Client: The target is a peptidase C1A papain C-terminal domain-containing protein from Bilateria.

Target sequence: LSGLTEKHFNPNHFRNWTSKQVSDAPIPSSVDWRKECMVSPVQNQGYCGSCWAFSAVGALEGQMKKKTGSLIPLSPQNLVDCSTNDGNNGCCGGFMTSAYKYIIENGGIDSEQSYPYEEKRGKCRYTSEGKAGECFGFQVLPQGDENILQYIVATVGPISAAINANLRTLHFYEGGVYNDPDCHNYILNHAILIVGYGTDQGEDFWLVKNSWGTGWGEAGYLRLARNNNLCGIAEFAVYPEVNCL

Starting minibinder: SEEAIVARLMEMLGEGANTDEIVELVRGQSLETVINILMRSANRLSMELEVPMGPELERLLEELAKAKNAREAVRIFMKFFDELMRKFREKMAQ

Modelled complex:
């Protein structure tokens, strides 16, 4: 049994970031990791609540590109089918942190080509022959801190995050910098990938890859207003570690 | 600030704080601010402990919107917290 009582727990037990001081060294005014070939094409999750899996593989694809020099699309289906014992629930939801735990415990994740997306939960079909990614740890960022988030996006690469996407204005978003003040930050219901940030005509934004196909937003991307924790963009941000120490 | 109160609330919950202690933490805040603090804390707990609480979070928001004062809001939140902890313990026992 664990030593924890019913009301005693460490509220930060997944966080191991807090000792790192963010450098005051300058970072770029804008970042777009697509320009560094660290972002695969926009996918469509369809009628499966697998956004958490697309978010997780997207961040890992970027880190694997940095490590190996090659961008190989990784399999969200592998996560949907195989990570139930890590706390994920297939097409009914999951966590990027639990996805990374699965990849660590499993010793790898298959490529999208080897293990294609099927838009439904199936039996686990992971094979070592299809392995194209690996993960040795992950970092969860301090909640709500967009300055740390900006620094990490600039220095690490694409970052998994969660947002409140339960707004009609977001579902029918067609372009521009999204800034609906009703997009609150206290129920997160959709996972996405932060691939950069910038400023457009004085409006600071996050560059966000969604998994709703290229017909939504700006070819599948969202520019989300930055600096007000809009939609909770900084509430749950995570990235995988691909270098064994 | 509201962020600081959320952080303190999560620490207090980890230390076994009761309703009275949490009501004291939010003393002087408007009911709207208390509800925001409680909702942000609830969501952060669900994410940190990796316990899926989607339907429960929506119910919590609906119930908090009907609360008449901070003490009632905290009691509603504590019921959510107890359910979250029950699910968390079940998860860890596997």

Consultant: All structures and binding outcomes here are computed, not measured.

Client: The binder's Arg44 touches target Gln143 and forms a salt bridge with Glu235. Does Arg44→Tyr make binding tighter or looser?

Consultant: Much tighter, by prediction, so this variant becomes the reference for further changes. Tyr44 lies against target Phe14, Gln143 and Phe236, and the binder shifts, easing a like-charge encounter between its Glu3 and target Glu235. A ring probably suits these aromatic neighbours better than a charge does.

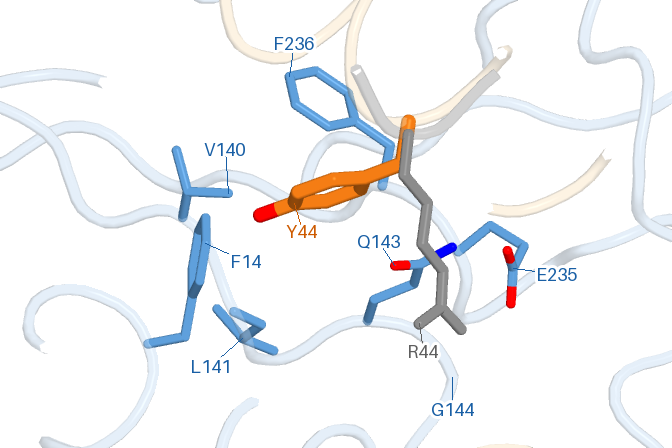
Arg44→Tyr near target Phe14, Gln143 and Phe236, with the old side chain gray, the new one orange and target residues blue. Dashes in these pictures mark polar contacts in a single prediction; the text goes by what most predictions agree on, which may be fewer bonds.

Client: Binder Arg40 pairs with target Glu235, while binder Asn43 hydrogen-bonds to the backbone of target Leu188. How do you rate Arg40→Ile with Asn43→Ile?

Consultant: The pair hurts predicted binding badly. No reliable placement emerges. Isoleucine's side chain can make neither polar contact, a likely cost, though the two effects cannot be separated.

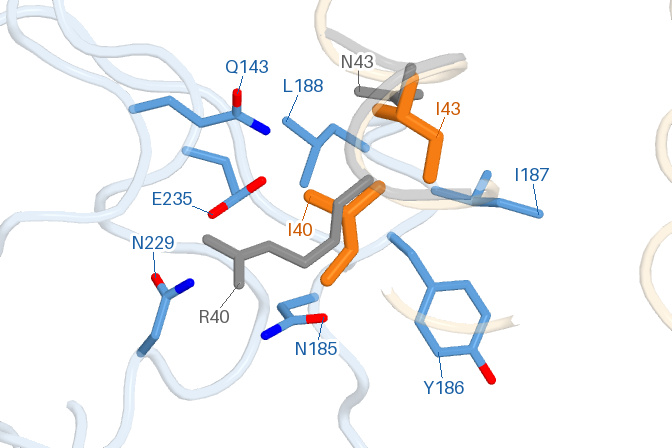
Arg40→Ile and Asn43→Ile, laid onto the reference pose, near target Tyr186, Leu188 and Glu235.

Client: Binder Glu11 grazes target Arg15, and Arg40 also touches target Asn185 and Tyr186. Does Glu11→Trp with Arg40→Asn weaken or strengthen the association?

Consultant: It weakens it greatly in the model, leaving the contacts uncertain. Losing the salt bridge is a plausible cause, but the bulky tryptophan may contribute.

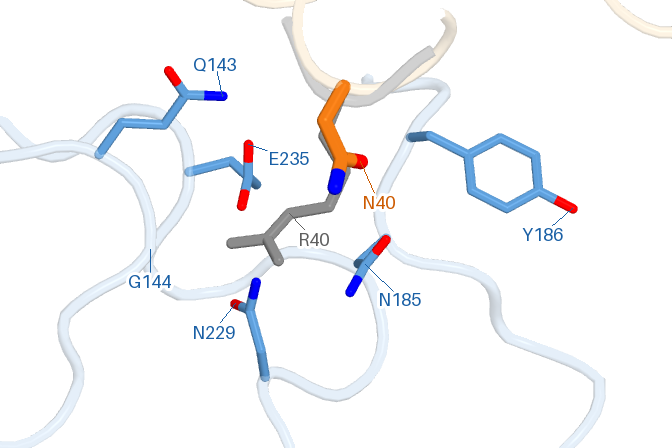
Arg40→Asn near target Asn185, Tyr186 and Glu235.

Client: Binder Tyr44 meets target Phe14 and Phe236, and binder Met47 meets target Phe95 and Phe236. Is binding tighter or looser with Tyr44→Asn and Met47→Lys?

Consultant: Far looser, as computed, with no dependable pose. Polar side chains probably suit this oily patch poorly, though neither change can be singled out.

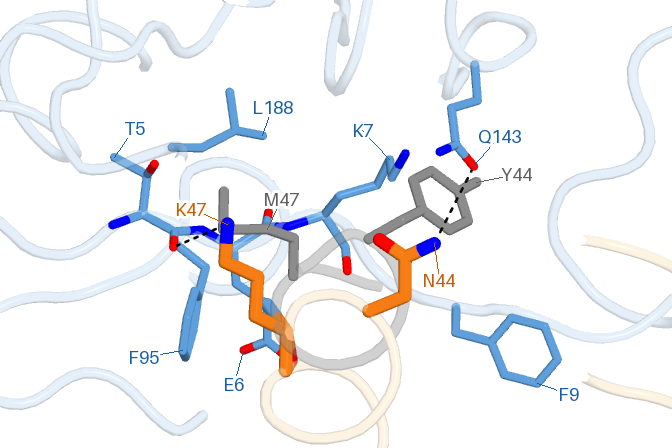
Tyr44→Asn and Met47→Lys with target Phe9, Phe95, Gln143 and Leu188.

Client: Binder Arg89, in helix 5, has no consistent target contact. Does Arg89→Lys help, hurt or do nothing?

Consultant: It hurts severely in the prediction, and the binder's position becomes uncertain. The contacts do not explain this.

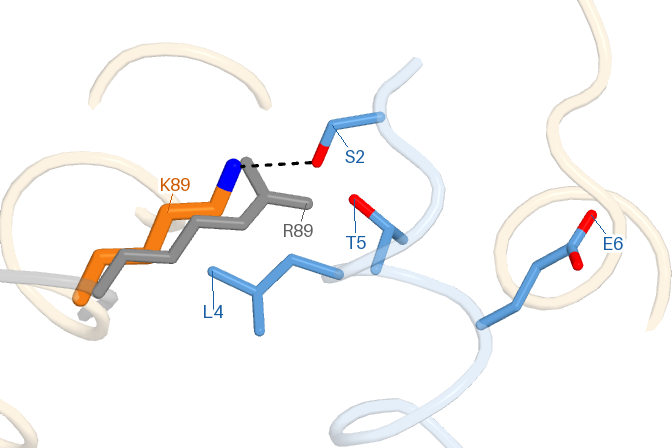
Arg89→Lys near target Leu4, Thr5 and Glu6.

Client: Back to binder Tyr44, against target Phe14, Gln143 and Phe236. Does Tyr44→Gln weaken or strengthen binding?

Consultant: It weakens predicted binding. Gln44 hydrogen-bonds to target Gln143 but loses both phenylalanines, suggesting that aromatic packing is worth more here than that bond.

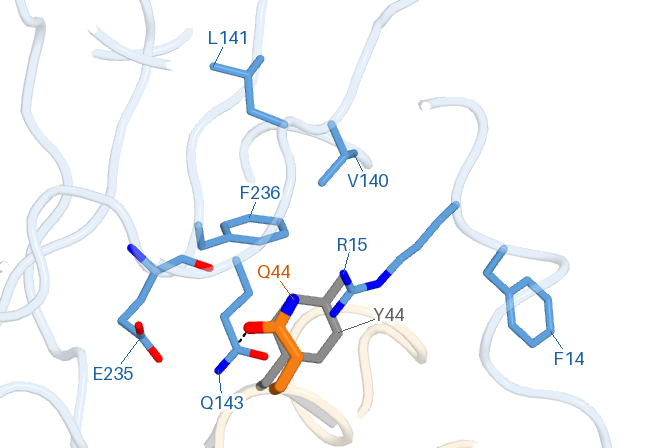
Tyr44→Gln near target Phe14, Gln143 and Phe236.

Client: Glu50, in a binder loop, hydrogen-bonds to target Thr97 and Ser98 and pairs with Lys101. Is the Glu50→Gly variant tighter or looser?

Consultant: It is expected to be much looser, and no convincing complex forms. Glycine has no side chain for that polar network and may also make the loop floppier.

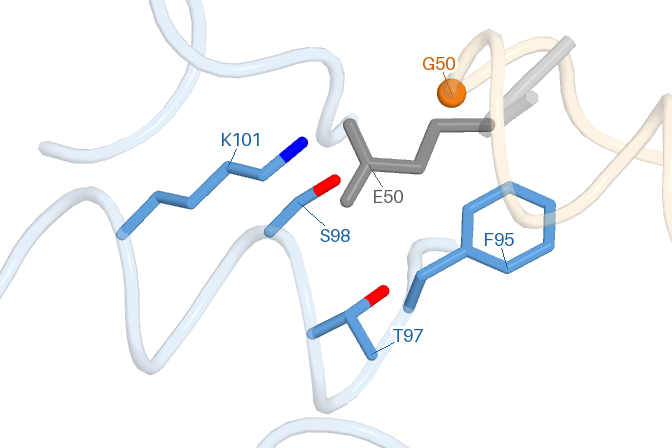
Glu50→Gly near target Thr97, Ser98 and Lys101.

Client: How do you rate Arg40→Tyr alone, replacing the binder's partner for target Glu235?

Consultant: It hurts modelled binding heavily, with no trustworthy pose. All three replacements tried here remove the positive charge, which points to the salt bridge as important.

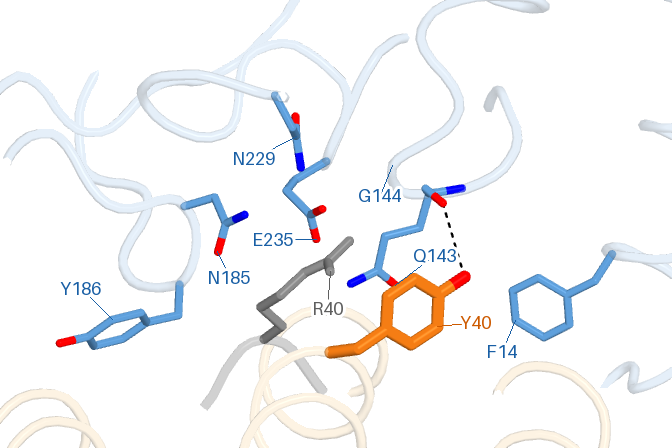
Arg40→Tyr near target Gln143, Tyr186 and Glu235.

Client: Binder Arg75 has no steady target partner, whereas Glu50 holds target Thr97, Ser98 and Lys101. Does Glu50→Gly with Arg75→Lys weaken or strengthen the association?

Consultant: It weakens it sharply in the prediction, again leaving the placement unclear. Glu50→Gly does that alone, so this says little about Arg75→Lys.

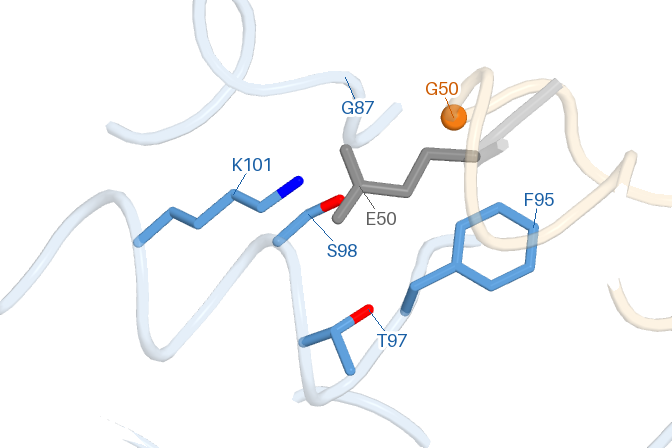
Glu50→Gly with target Phe95, Thr97, Ser98 and Lys101.

Client: Binder Ser41, in helix 3, only brushes target Gln143. Does Ser41→Ala tighten or loosen binding?

Consultant: It loosens computed binding greatly, and no clear pose remains. So faint a contact does not account for the loss.

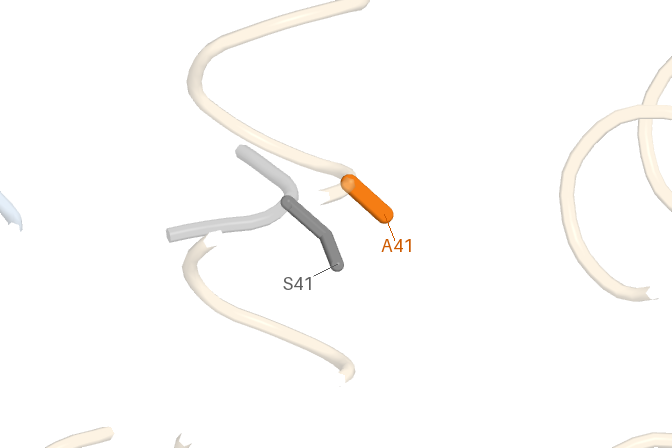
Ser41→Ala, with no target residue close enough to be drawn.

Client: Binder Met39 rests on target Tyr186 and Ile187. Is Met39→Phe helpful, harmful or neutral?

Consultant: Very harmful, the model predicts. The new contacts are uncertain, but a rigid ring may not fit where flexible methionine does.

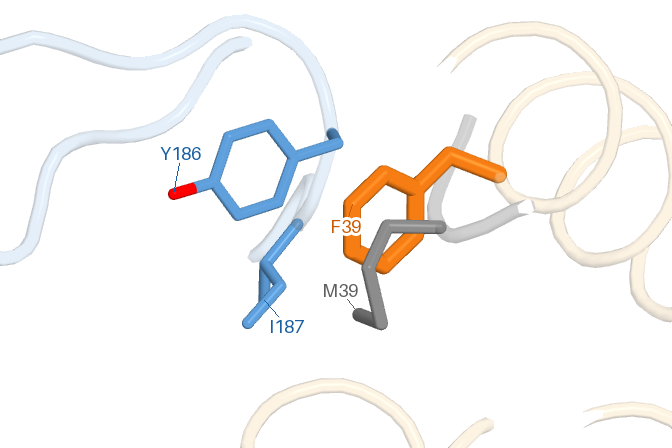
Met39→Phe beside target Tyr186 and Ile187.

Client: Binder Met10, in helix 1, lightly touches target Phe9 and Pro11. Does Met10→Asn weaken or strengthen the association?

Consultant: It strengthens the predicted association and is carried into the reference. Asn10 hydrogen-bonds to target Gln143, which probably outweighs a lost contact between binder Leu13 and target Phe9.

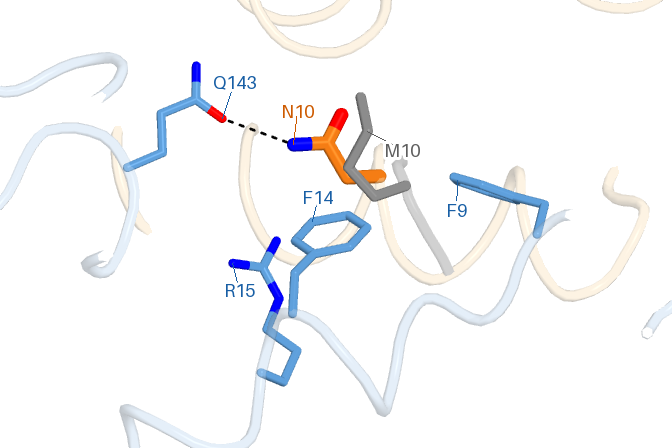
Met10→Asn near target Phe9 and Gln143.

Client: Binder Met47 sits against target Phe95 and Phe236. Is binding tighter or looser with Met47→Leu?

Consultant: Tighter, as modelled, making this the new reference. Leu47 keeps both rings and adds target Leu188, while binder Met39 and Leu61 gain contact with target Ile187. The branched side chain seems to fill this hydrophobic patch better.

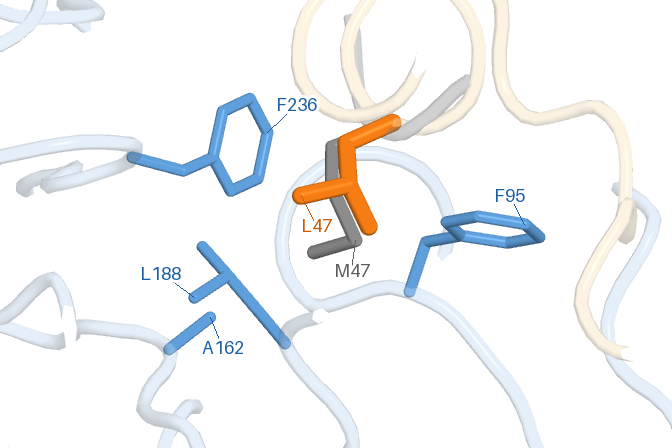
Met47→Leu among target Phe95, Leu188 and Phe236.

Client: Binder Glu3 touches target Gly144, and binder Asn43 lies along target Tyr186 to Leu188. How do you rate Glu3→Asn with Asn43→Ser?

Consultant: The pair helps predicted binding, and both join the reference. Asn3 hydrogen-bonds to the target backbone at Gly144, and Ser43 does so at Ile187, replacing the bond to Leu188. Binder Leu57 and Glu58 also reach target Ile187. Shorter side chains may allow a closer fit, but neither change can take the credit alone.

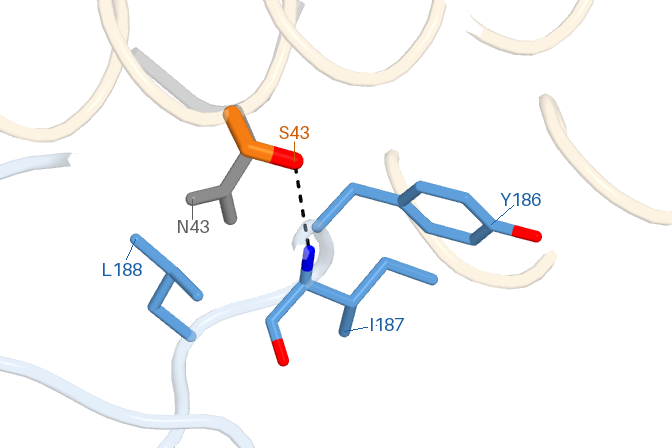
Asn43→Ser beside target Tyr186, Ile187 and Leu188.

Client: Val51, in a binder loop, just reaches target Phe95. Does Val51→Trp weaken or strengthen binding?

Consultant: It weakens it in the model. Trp51 still only skims that ring, while binder Tyr44 loses target Phe236 and binder Leu47 loses target Leu188. The added bulk may disturb nearby packing.

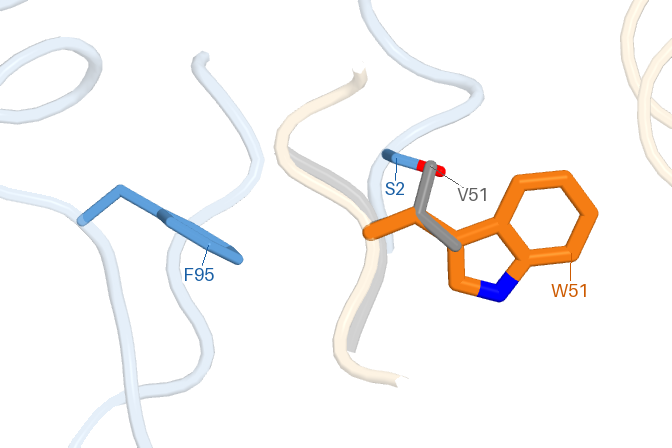
Val51→Trp near target Phe95.

Client: Binder Glu48 leans on target His13. Is the Glu48→Gln variant tighter or looser?

Consultant: Neither; it is predicted to bind about as well, so the reference stays. Gln48 hydrogen-bonds to target His13 and touches Phe14, and binder Phe88 meets target Phe9, apparently for little net gain.

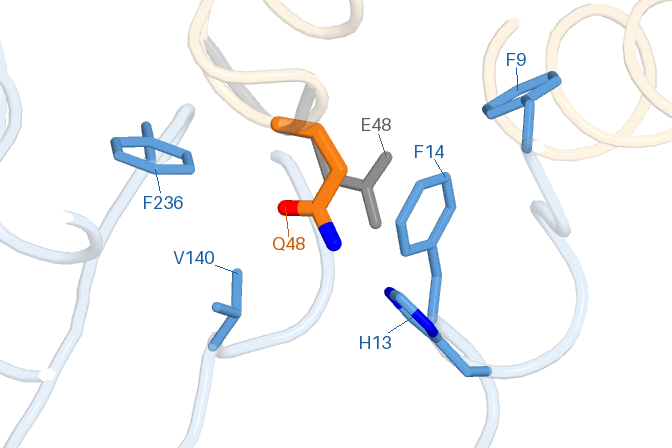
Glu48→Gln near target Phe9, His13 and Phe14.

Client: Which design ranks highest overall?

Consultant: The one carrying Glu3→Asn, Met10→Asn, Asn43→Ser, Arg44→Tyr and Met47→Leu. Its interface is confidently modelled, and its predicted binding is far better than the starting design's.

Final sequence: SENAIVARLNEMLGEGANTDEIVELVRGQSLETVINILMRSASYLSLELEVPMGPELERLLEELAKAKNAREAVRIFMKFFDELMRKFREKMAQ

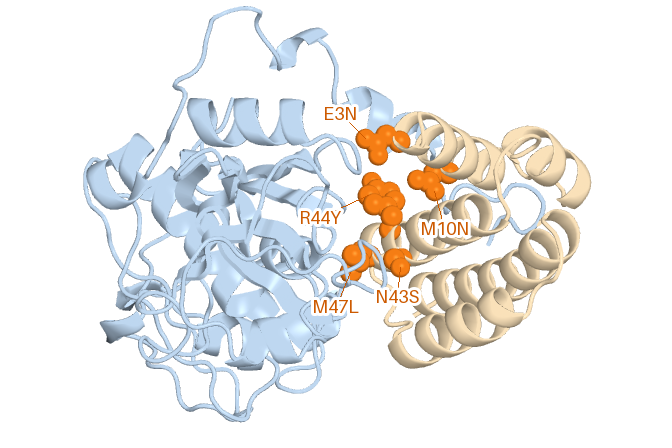
The final complex, with the target pale blue, the binder pale orange and side chains that differ from the start as orange spheres.

Client: What does this target want from a binder?

Consultant: The predictions favor an interface centred on binder helix 3, with an aromatic ring at 44 against target Gln143 and Phe236, leucine at 47 among target Phe95, Leu188 and Phe236, and methionine at 39 on target Tyr186 and Ile187. Two charges flank this packing: binder Arg40 for target Glu235, and binder Glu50 for target Thr97, Ser98 and Lys101. Small hydrogen-bonding side chains are favored at binder position 10 and, as a pair, at 3 and 43.

They argue against removing either charge, putting glutamine or arginine at 44, or adding large rings at 39 or 51. They also favor keeping binder Ser41 and Arg89, where even conservative changes fare badly despite little direct contact.